# A nanobody against a Parcubacteria Hsp20 protein

A tryptophan on one of the target's helices is the landmark of this site. It lies near a set of strands that mix acidic side chains with an arginine, a tyrosine and a few aliphatic residues. The target is an Hsp20/alpha crystallin family protein from Candidatus Parcubacteria bacterium, possibly a single domain of it, and the binder is a 119-residue nanobody.

Target sequence: MGFLEKLKKEKEIKEEKEEKIQNEDWLEKEGEVPVDVYQTKDYVVLEVPVAGVKPTDLEIYTEGDQVVIEGQRKVPEEDRDYLIQECFWGRFSRIVKIPIEVDFEKVEASLKDGLLIIKIPKISKTSGRKKITIK

Starting nanobody: EVQLQESGGGLVQAGGSLRLSCAASGRTFSLRYMGWFRQAPGKEREFVAEISWLGSITYYADSVKGRFTISRDNAKNTVYLQMNSLKPEDTAVYYCAAQERLSRRYAYWGQGTQVTVSS

Predicted structure:
Amino acid sequence: MGFLEKLKKEKEIKEEKEEKIQNEDWLEKEGEVPVDVYQTKDYVVLEVPVAGVKPTDLEIYTEGDQVVIEGQRKVPEEDRDYLIQECFWGRFSRIVKIPIEVDFEKVEASLKDGLLIIKIPKISKTSGRKKITIK
Amino acid sequence: EVQLQESGGGLVQAGGSLRLSCAASGRTFSLRYMGWFRQAPGKEREFVAEISWLGSITYYADSVKGRFTISRDNAKNTVYLQMNSLKPEDTAVYYCAAQERLSRRYAYWGQGTQVTVSS
Repeated sequence: MGFLEKLKKEKEIKEEKEEKIQNEDWLEKEGEVPVDVYQTKDYVVLEVPVAGVKPTDLEIYTEGDQVVIEGQRKVPEEDRDYLIQECFWGRFSRIVKIPIEVDFEKVEASLKDGLLIIKIPKISKTSGRKKITIK
Repeated sequence: EVQLQESGGGLVQAGGSLRLSCAASGRTFSLRYMGWFRQAPGKEREFVAEISWLGSITYYADSVKGRFTISRDNAKNTVYLQMNSLKPEDTAVYYCAAQERLSRRYAYWGQGTQVTVSS
């Protein structure tokens, strides 16, 4: 076994170990939550259906031009023998880049009837035409 | 890019407590979830606990729930694992791990710290 072959084999072993750790069952259950993003005159609004999720199971923050939504939908601790299982349970996340200028210092969030609503005011500079003076 | 350094491991008697620390350095602004994994002799590495960026969301393996508490201090770029009511079965090398912000997998790993629980 040559020197280069030994190095390749050692790299392959390390990569296999890292893949095995990353493929643990609970990690493979993380999902993305669907999001609608729209704007009104004064706001950008995100709407996120999170039925059964409590406010204490959500973490919402901003970083740069992005809104980050982290959460979990906890499986009840009762024994279950599913006949049909199509709902997502477990950890979920979504990262949304906001494509227009907004005031990330004034984000408001509410959760009602399983719908998470995040409102961000637009930055309202002069929105009309400005006359440029010629000297 | 990111380096993780564990500390706080050692030898402790059953029923005792230890607190592990994981200091992150480098491009820590790109981190997301951080967590702890462990590997006992002759076993595969297993998940122990993880915590979200702001610390509001935590997950625990069933075997440690109620005994271990994960926390983080982002001002210090440090994650902690408070381990109470330790059992011989908790004996393992404990690894700190971190997810990069746009990834669902743990990309960064520490070298591990040994925890030994004597009966």

All structures and binding effects here are computed, and none has been tested by experiment. Numbering runs sequentially along each chain, without an antibody numbering scheme.

At the start, the binder's F37, F47, E50 and Y106 gather around that tryptophan, target W26. CDR2 lies along the strand carrying target E59 and Y61, while binder R32 forms salt bridges with target E30 and E70. Each mutant is made from the best design so far, called the template, and compared with it.

## Y33L

Binder Y33, in CDR1, rests against target E70 and R91. If it becomes leucine, predicted binding goes down, and the template stands. The mutant has no reliable placement on the target. Leucine lacks both the flat ring and the hydroxyl, either of which could suit these charged neighbors.

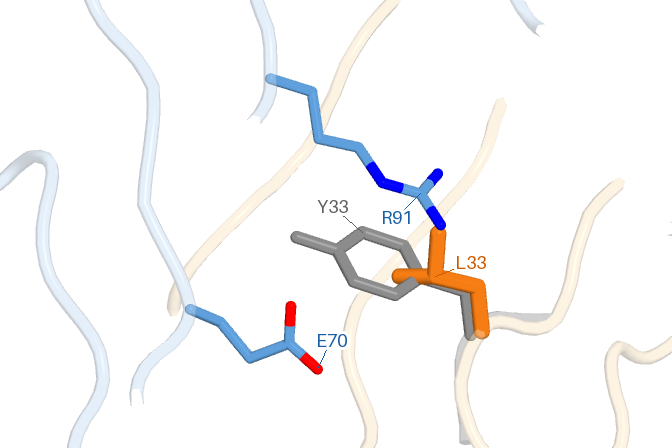
Y33L overlaid on the template's pose near target E70 and R91, with the old side chain gray, the new one orange and target residues blue. Dashes in these pictures mark polar contacts in a single prediction; the text counts only contacts that most of the models share.

## R101N and Y106F

In CDR3, R101 forms a salt bridge with target E63, and Y106 lies against target W26. What happens to predicted binding with asparagine and phenylalanine in their places is that it falls, so neither is kept. The complex cannot be modeled with confidence. The shorter side chain at 101 or the missing hydroxyl at 106 could be responsible.

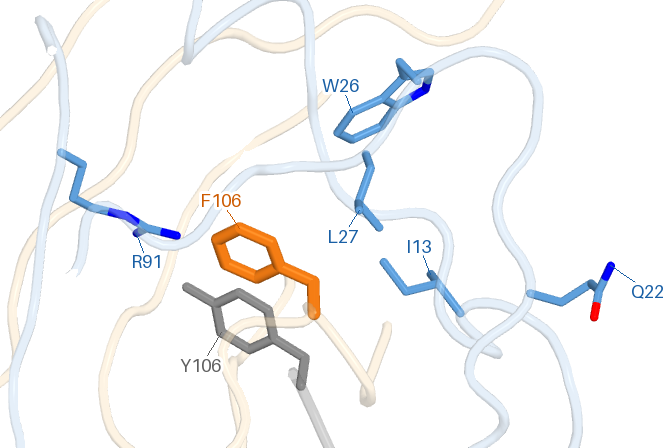
Y106F with target residues including Q22, W26 and L27.

## S52R

S52, in CDR2, hydrogen-bonds to target E59. The verdict on the arginine mutant is that it is expected to bind worse, and it is dropped. No dependable pose emerges. Although a positive charge would complement the glutamate, arginine is probably too large to replace serine's short-range contact.

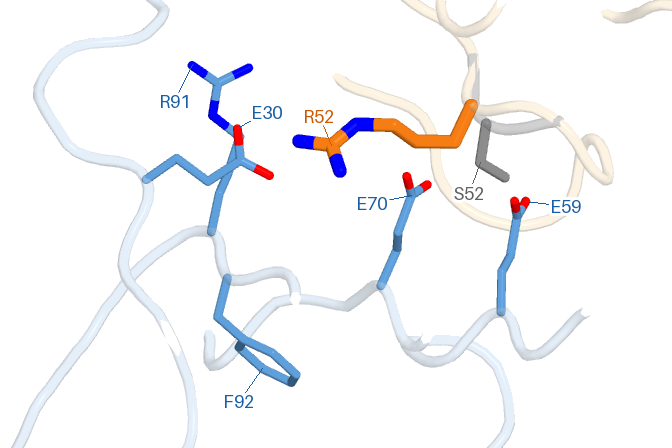
S52R with target residues including E59, E70 and R91.

## Y59H

The binder's Y59, in CDR2, only grazes target Q72, G90 and R91. What Y59H produces is tighter predicted binding, and this mutant becomes the template. Histidine hydrogen-bonds to Q72 and settles against R91, while binder I57 loses its contact with target E59. The smaller ring seems to place a polar nitrogen where Q72 can use it.

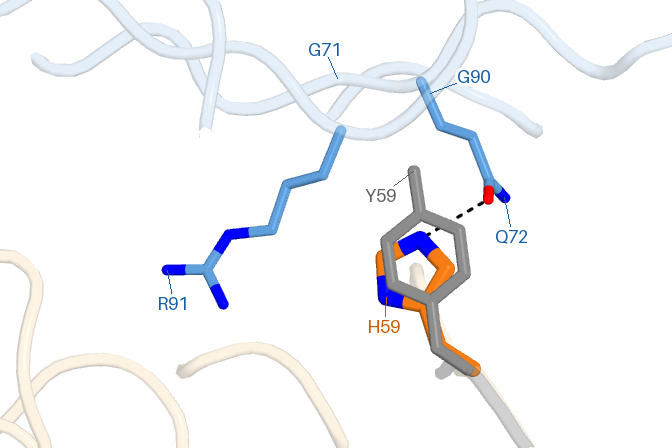
Y59H beside target G71, Q72, G90 and R91.

## R101L

In the template, R101 touches target E63 and I95 and keeps its salt bridge to E63. If leucine is put there, predicted binding goes up, and the change is carried forward. L101 maintains contact with both residues, and binder F29 now reaches E63 too. The salt bridge is evidently dispensable. A compact nonpolar side chain probably suits the surface around I95, something the earlier asparagine could not offer.

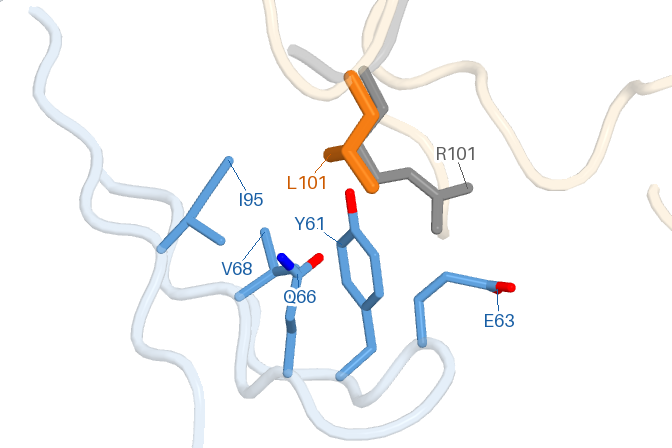
R101L among target Y61, E63, Q66, V68 and I95.

## S52I

This mutant returns to binder S52 and its hydrogen bond with target E59. With isoleucine there, predicted binding drops sharply, and serine stays. The model finds no convincing docking. Isoleucine cannot make the side-chain hydrogen bond and, like arginine, adds bulk where there may be little room.

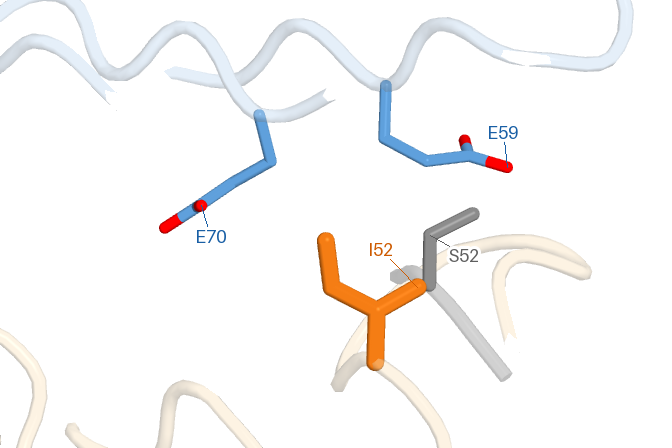
S52I near target E59 and E70.

## I57E

Binder I57, in CDR2, lies across target D57, E70, G71 and Q72. The glutamate mutant is expected to bind much worse and is set aside. Its position on the target is uncertain. The likely problem is that an acid replaces a nonpolar contact right beside two target acids, D57 and E70.

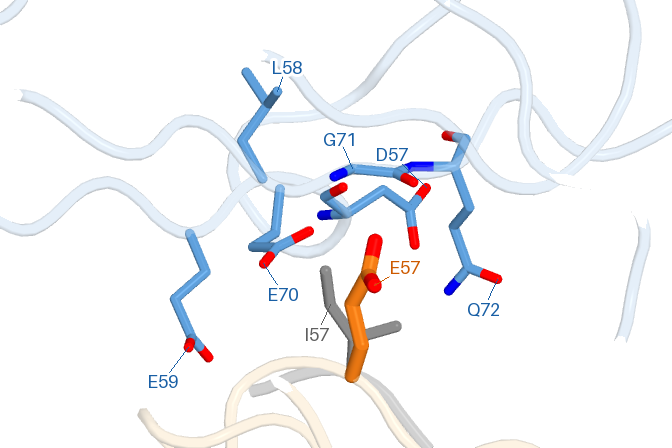
I57E overlaid on the template's pose, with target D57, L58, E59, E70, G71 and Q72.

## Y33F

Binder Y33 leans on target R91 in the current template, and phenylalanine removes only its hydroxyl. What this produces is far weaker predicted binding, so tyrosine remains. No trustworthy complex is obtained. Taken with Y33L, this suggests that the ring alone is insufficient and the hydroxyl matters, although the contacts show no specific hydrogen bond to explain why.

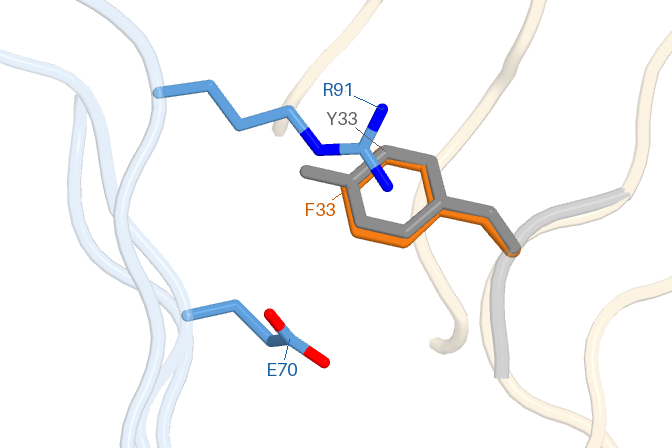
Y33F overlaid on the template's pose beside target E70 and R91.

## I57L and L102G

Binder I57 still covers target D57, E70, G71 and Q72, while L102, in CDR3, just brushes target Q66. If they become leucine and glycine, predicted binding rises, and both changes enter the template.

L57 keeps D57, E70 and G71 but trades Q72 for target E59, against which binder S56 no longer packs. G102 makes only slight contact with target I95. Leucine may fit the strands better while staying nonpolar, or glycine may ease the CDR3 conformation. The pair shares the credit.

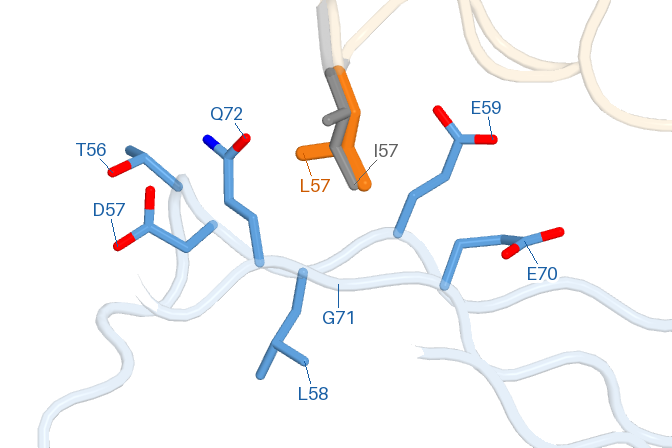
I57L with target residues including D57, E59, E70, G71 and Q72.

## L54N, G55F and L101F

Binder L54 and G55 both make backbone hydrogen bonds to target E59, and L54 also nestles against E59 and Y61. L101 contacts target E63, V68 and I95. What happens to predicted binding with asparagine at 54 and phenylalanine at 55 and 101 is a steep decline, and none is kept.

The binding geometry is left unresolved. Replacing glycine could distort the CDR2 turn, asparagine gives up nonpolar surface, and a ring could crowd position 101. These effects cannot be separated here.

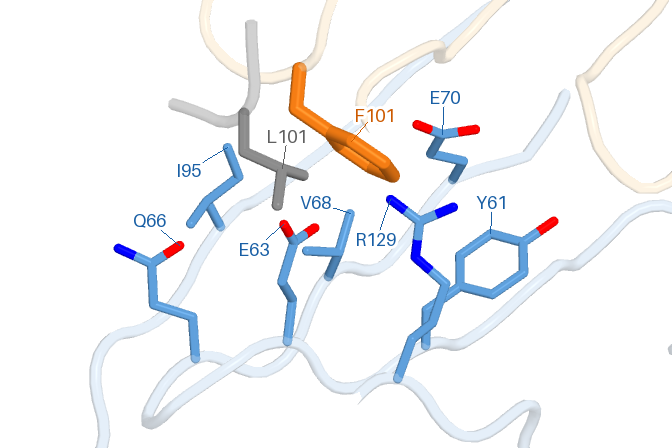
L101F with target residues including Y61, E63, V68 and I95.

## S56A

S56, in CDR2, hydrogen-bonds to target E59 through both backbone and side chain. The alanine mutant is expected to bind about the same, so the template keeps serine. A56 retains the backbone bond and sits against E59, and binder L57 picks up target Q72. This hydroxyl appears optional, perhaps because the new packing makes up for its loss.

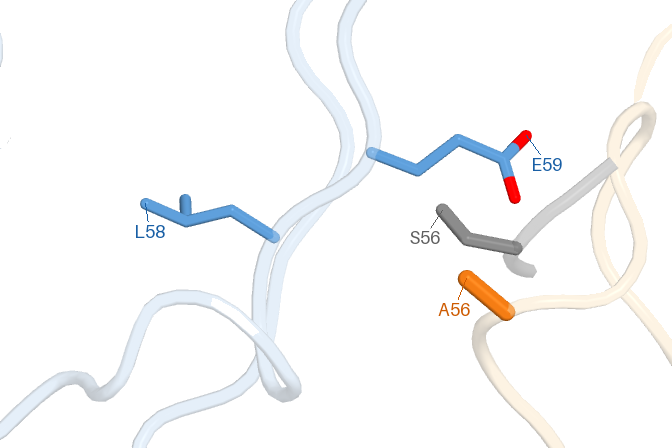
S56A beside target L58 and E59.

## S56Y, Q99E and R104I

Binder S56 bonds to target E59, and Q99, in CDR3, hydrogen-bonds to target R91. R104 lies along target E30, bonds to its backbone and forms a salt bridge with target E32. What tyrosine, glutamate and isoleucine in these respective positions produce is much weaker predicted binding, and the template is unchanged.

No pose is credible enough to read. Losing arginine beside the acidic E30 and E32 is a plausible cost, but so is extra bulk at 56 or a new charge at 99.

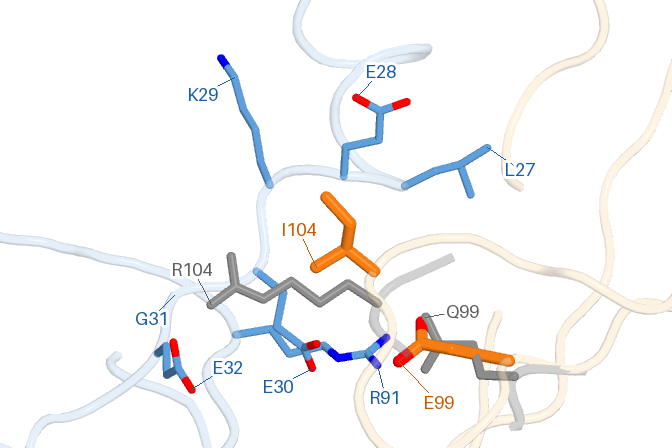
R104I and Q99E overlaid on the template's pose, with target residues including E30, E32 and R91.

## F29Y, E50D and S52K

Binder F29, in CDR1, has marginal contact with target E63. In CDR2, E50 touches target W26 and forms a salt bridge with R91, while S52 bonds to target E59. If tyrosine, aspartate and lysine replace them, predicted binding falls a long way, and all are discarded.

The model cannot place this mutant reliably. S52K is a natural suspect, given the other large residues tried there, but the shorter aspartate might also fail to reach R91.

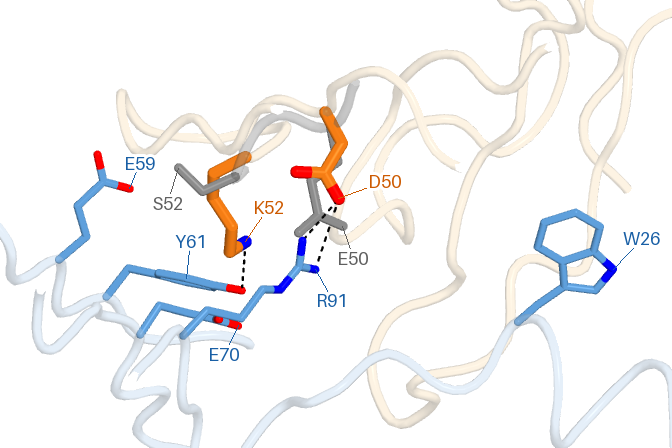
S52K and E50D with target W26, E59, Y61, E70 and R91.

## F29R, W53R and A107D

Binder F29 skims target E63. W53, in CDR2, rests on target Y61 and makes a backbone hydrogen bond to target E59, while A107, in CDR3, has no lasting target contact. With arginines at 29 and 53 and aspartate at 107, predicted binding improves, and this mutant becomes the template.

Both arginines form salt bridges with E63, and R53 preserves the tryptophan's contacts with Y61 and E59. D107 stays out of steady contact. Pairing with E63, which lost its salt bridge in R101L, is the likeliest explanation, though no change is isolated.

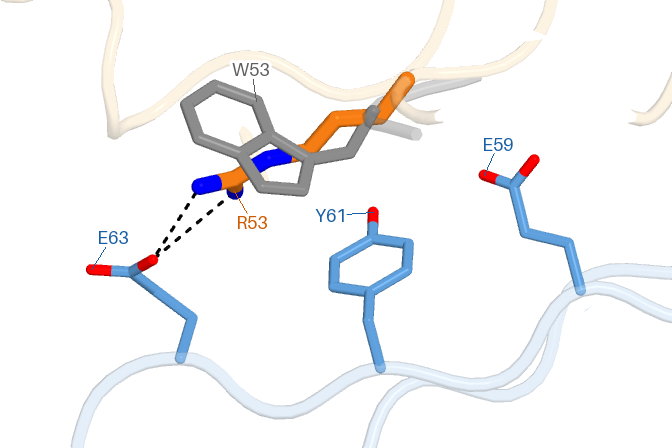
W53R with target E59, Y61 and E63.

## L31V

Binder L31, in CDR1, has only glancing contact with target Y61. The valine mutant is expected to bind about as well, and leucine is retained. V31 is just as peripheral, which probably explains why trimming the side chain matters so little.

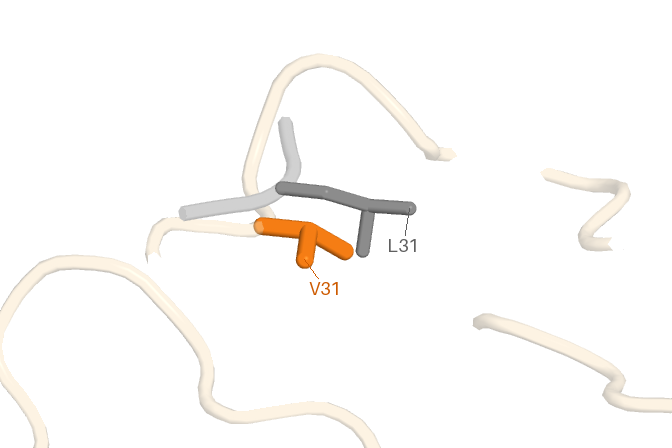
L31V, with no target residue close enough to be drawn.

## Y33G, L54K and R104K

Binder Y33 lies against target E70 and R91. L54 contacts target E59 and Y61, and R104 runs along target E30 and bonds to its backbone. What glycine at 33 and lysines at 54 and 104 produce is far weaker predicted binding, so the template stands.

K54 keeps the leucine's contacts, but G33 makes no steady contact and K104 only brushes E30 and nearby target residues. The hydrogen bonds from binder H59 to target Q72 and from binder Q99 to target R91 also disappear. Removing Y33 may loosen this whole region, consistent with its other replacements, although either lysine could contribute.

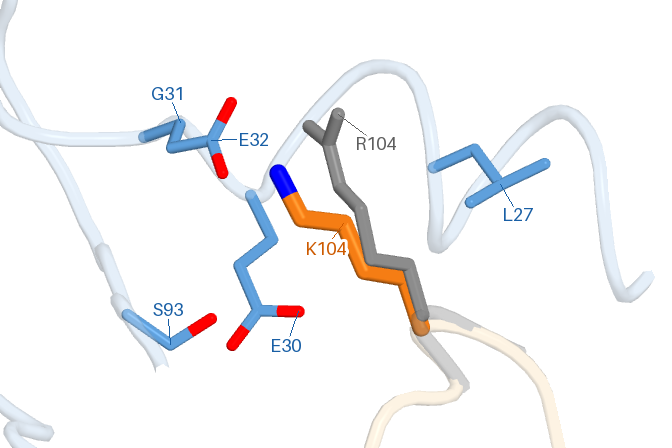
R104K near target L27, E30, G31, E32 and S93.

## What the target wants

The best design carries F29R, W53R, I57L, Y59H, R101L, L102G and A107D. It is predicted to bind far better than the starting nanobody, with a confidently modeled interface.

Final nanobody: EVQLQESGGGLVQAGGSLRLSCAASGRTRSLRYMGWFRQAPGKEREFVAEISRLGSLTHYADSVKGRFTISRDNAKNTVYLQMNSLKPEDTAVYYCAAQELGSRRYDYWGQGTQVTVSS

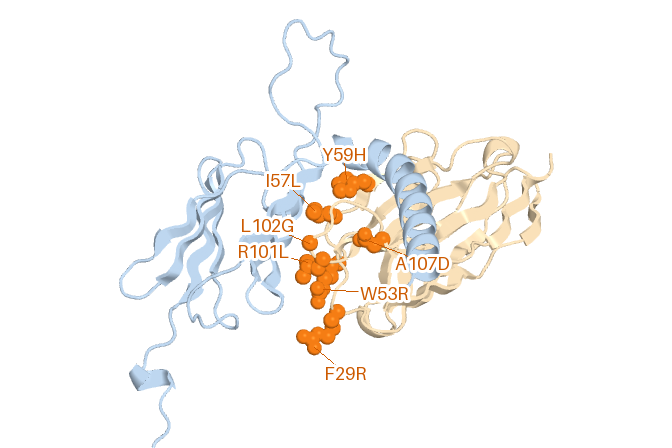
The final complex, with the target pale blue, the binder pale orange and side chains that differ from the start as orange spheres.

The predictions favor a CDR2 that grips target E59 through the backbone of binder residues 53 to 56 and the small, polar S52. Position 56 accepts serine or alanine. Beside target D57 and E70, binder position 57 is best kept aliphatic.

Around target R91, the models favor a full tyrosine at binder 33 and histidine at 59, which also bonds to target Q72. Binder E50 and Q99 supply polar partners for R91. Near target E63, the favored arrangement is leucine at 101, reaching target V68 and I95, with positive charge coming from arginines at 29 and 53, a pair tested only together and with A107D.

Binder R32 pairs with target E30 and E70, and binder F47 covers target W26, but neither was varied. R104, against target E30, is worth keeping, though the evidence comes only from combined changes.

The predictions argue most clearly against bulk at 52, an acid at 57 and replacing the tyrosine at 33, even with phenylalanine.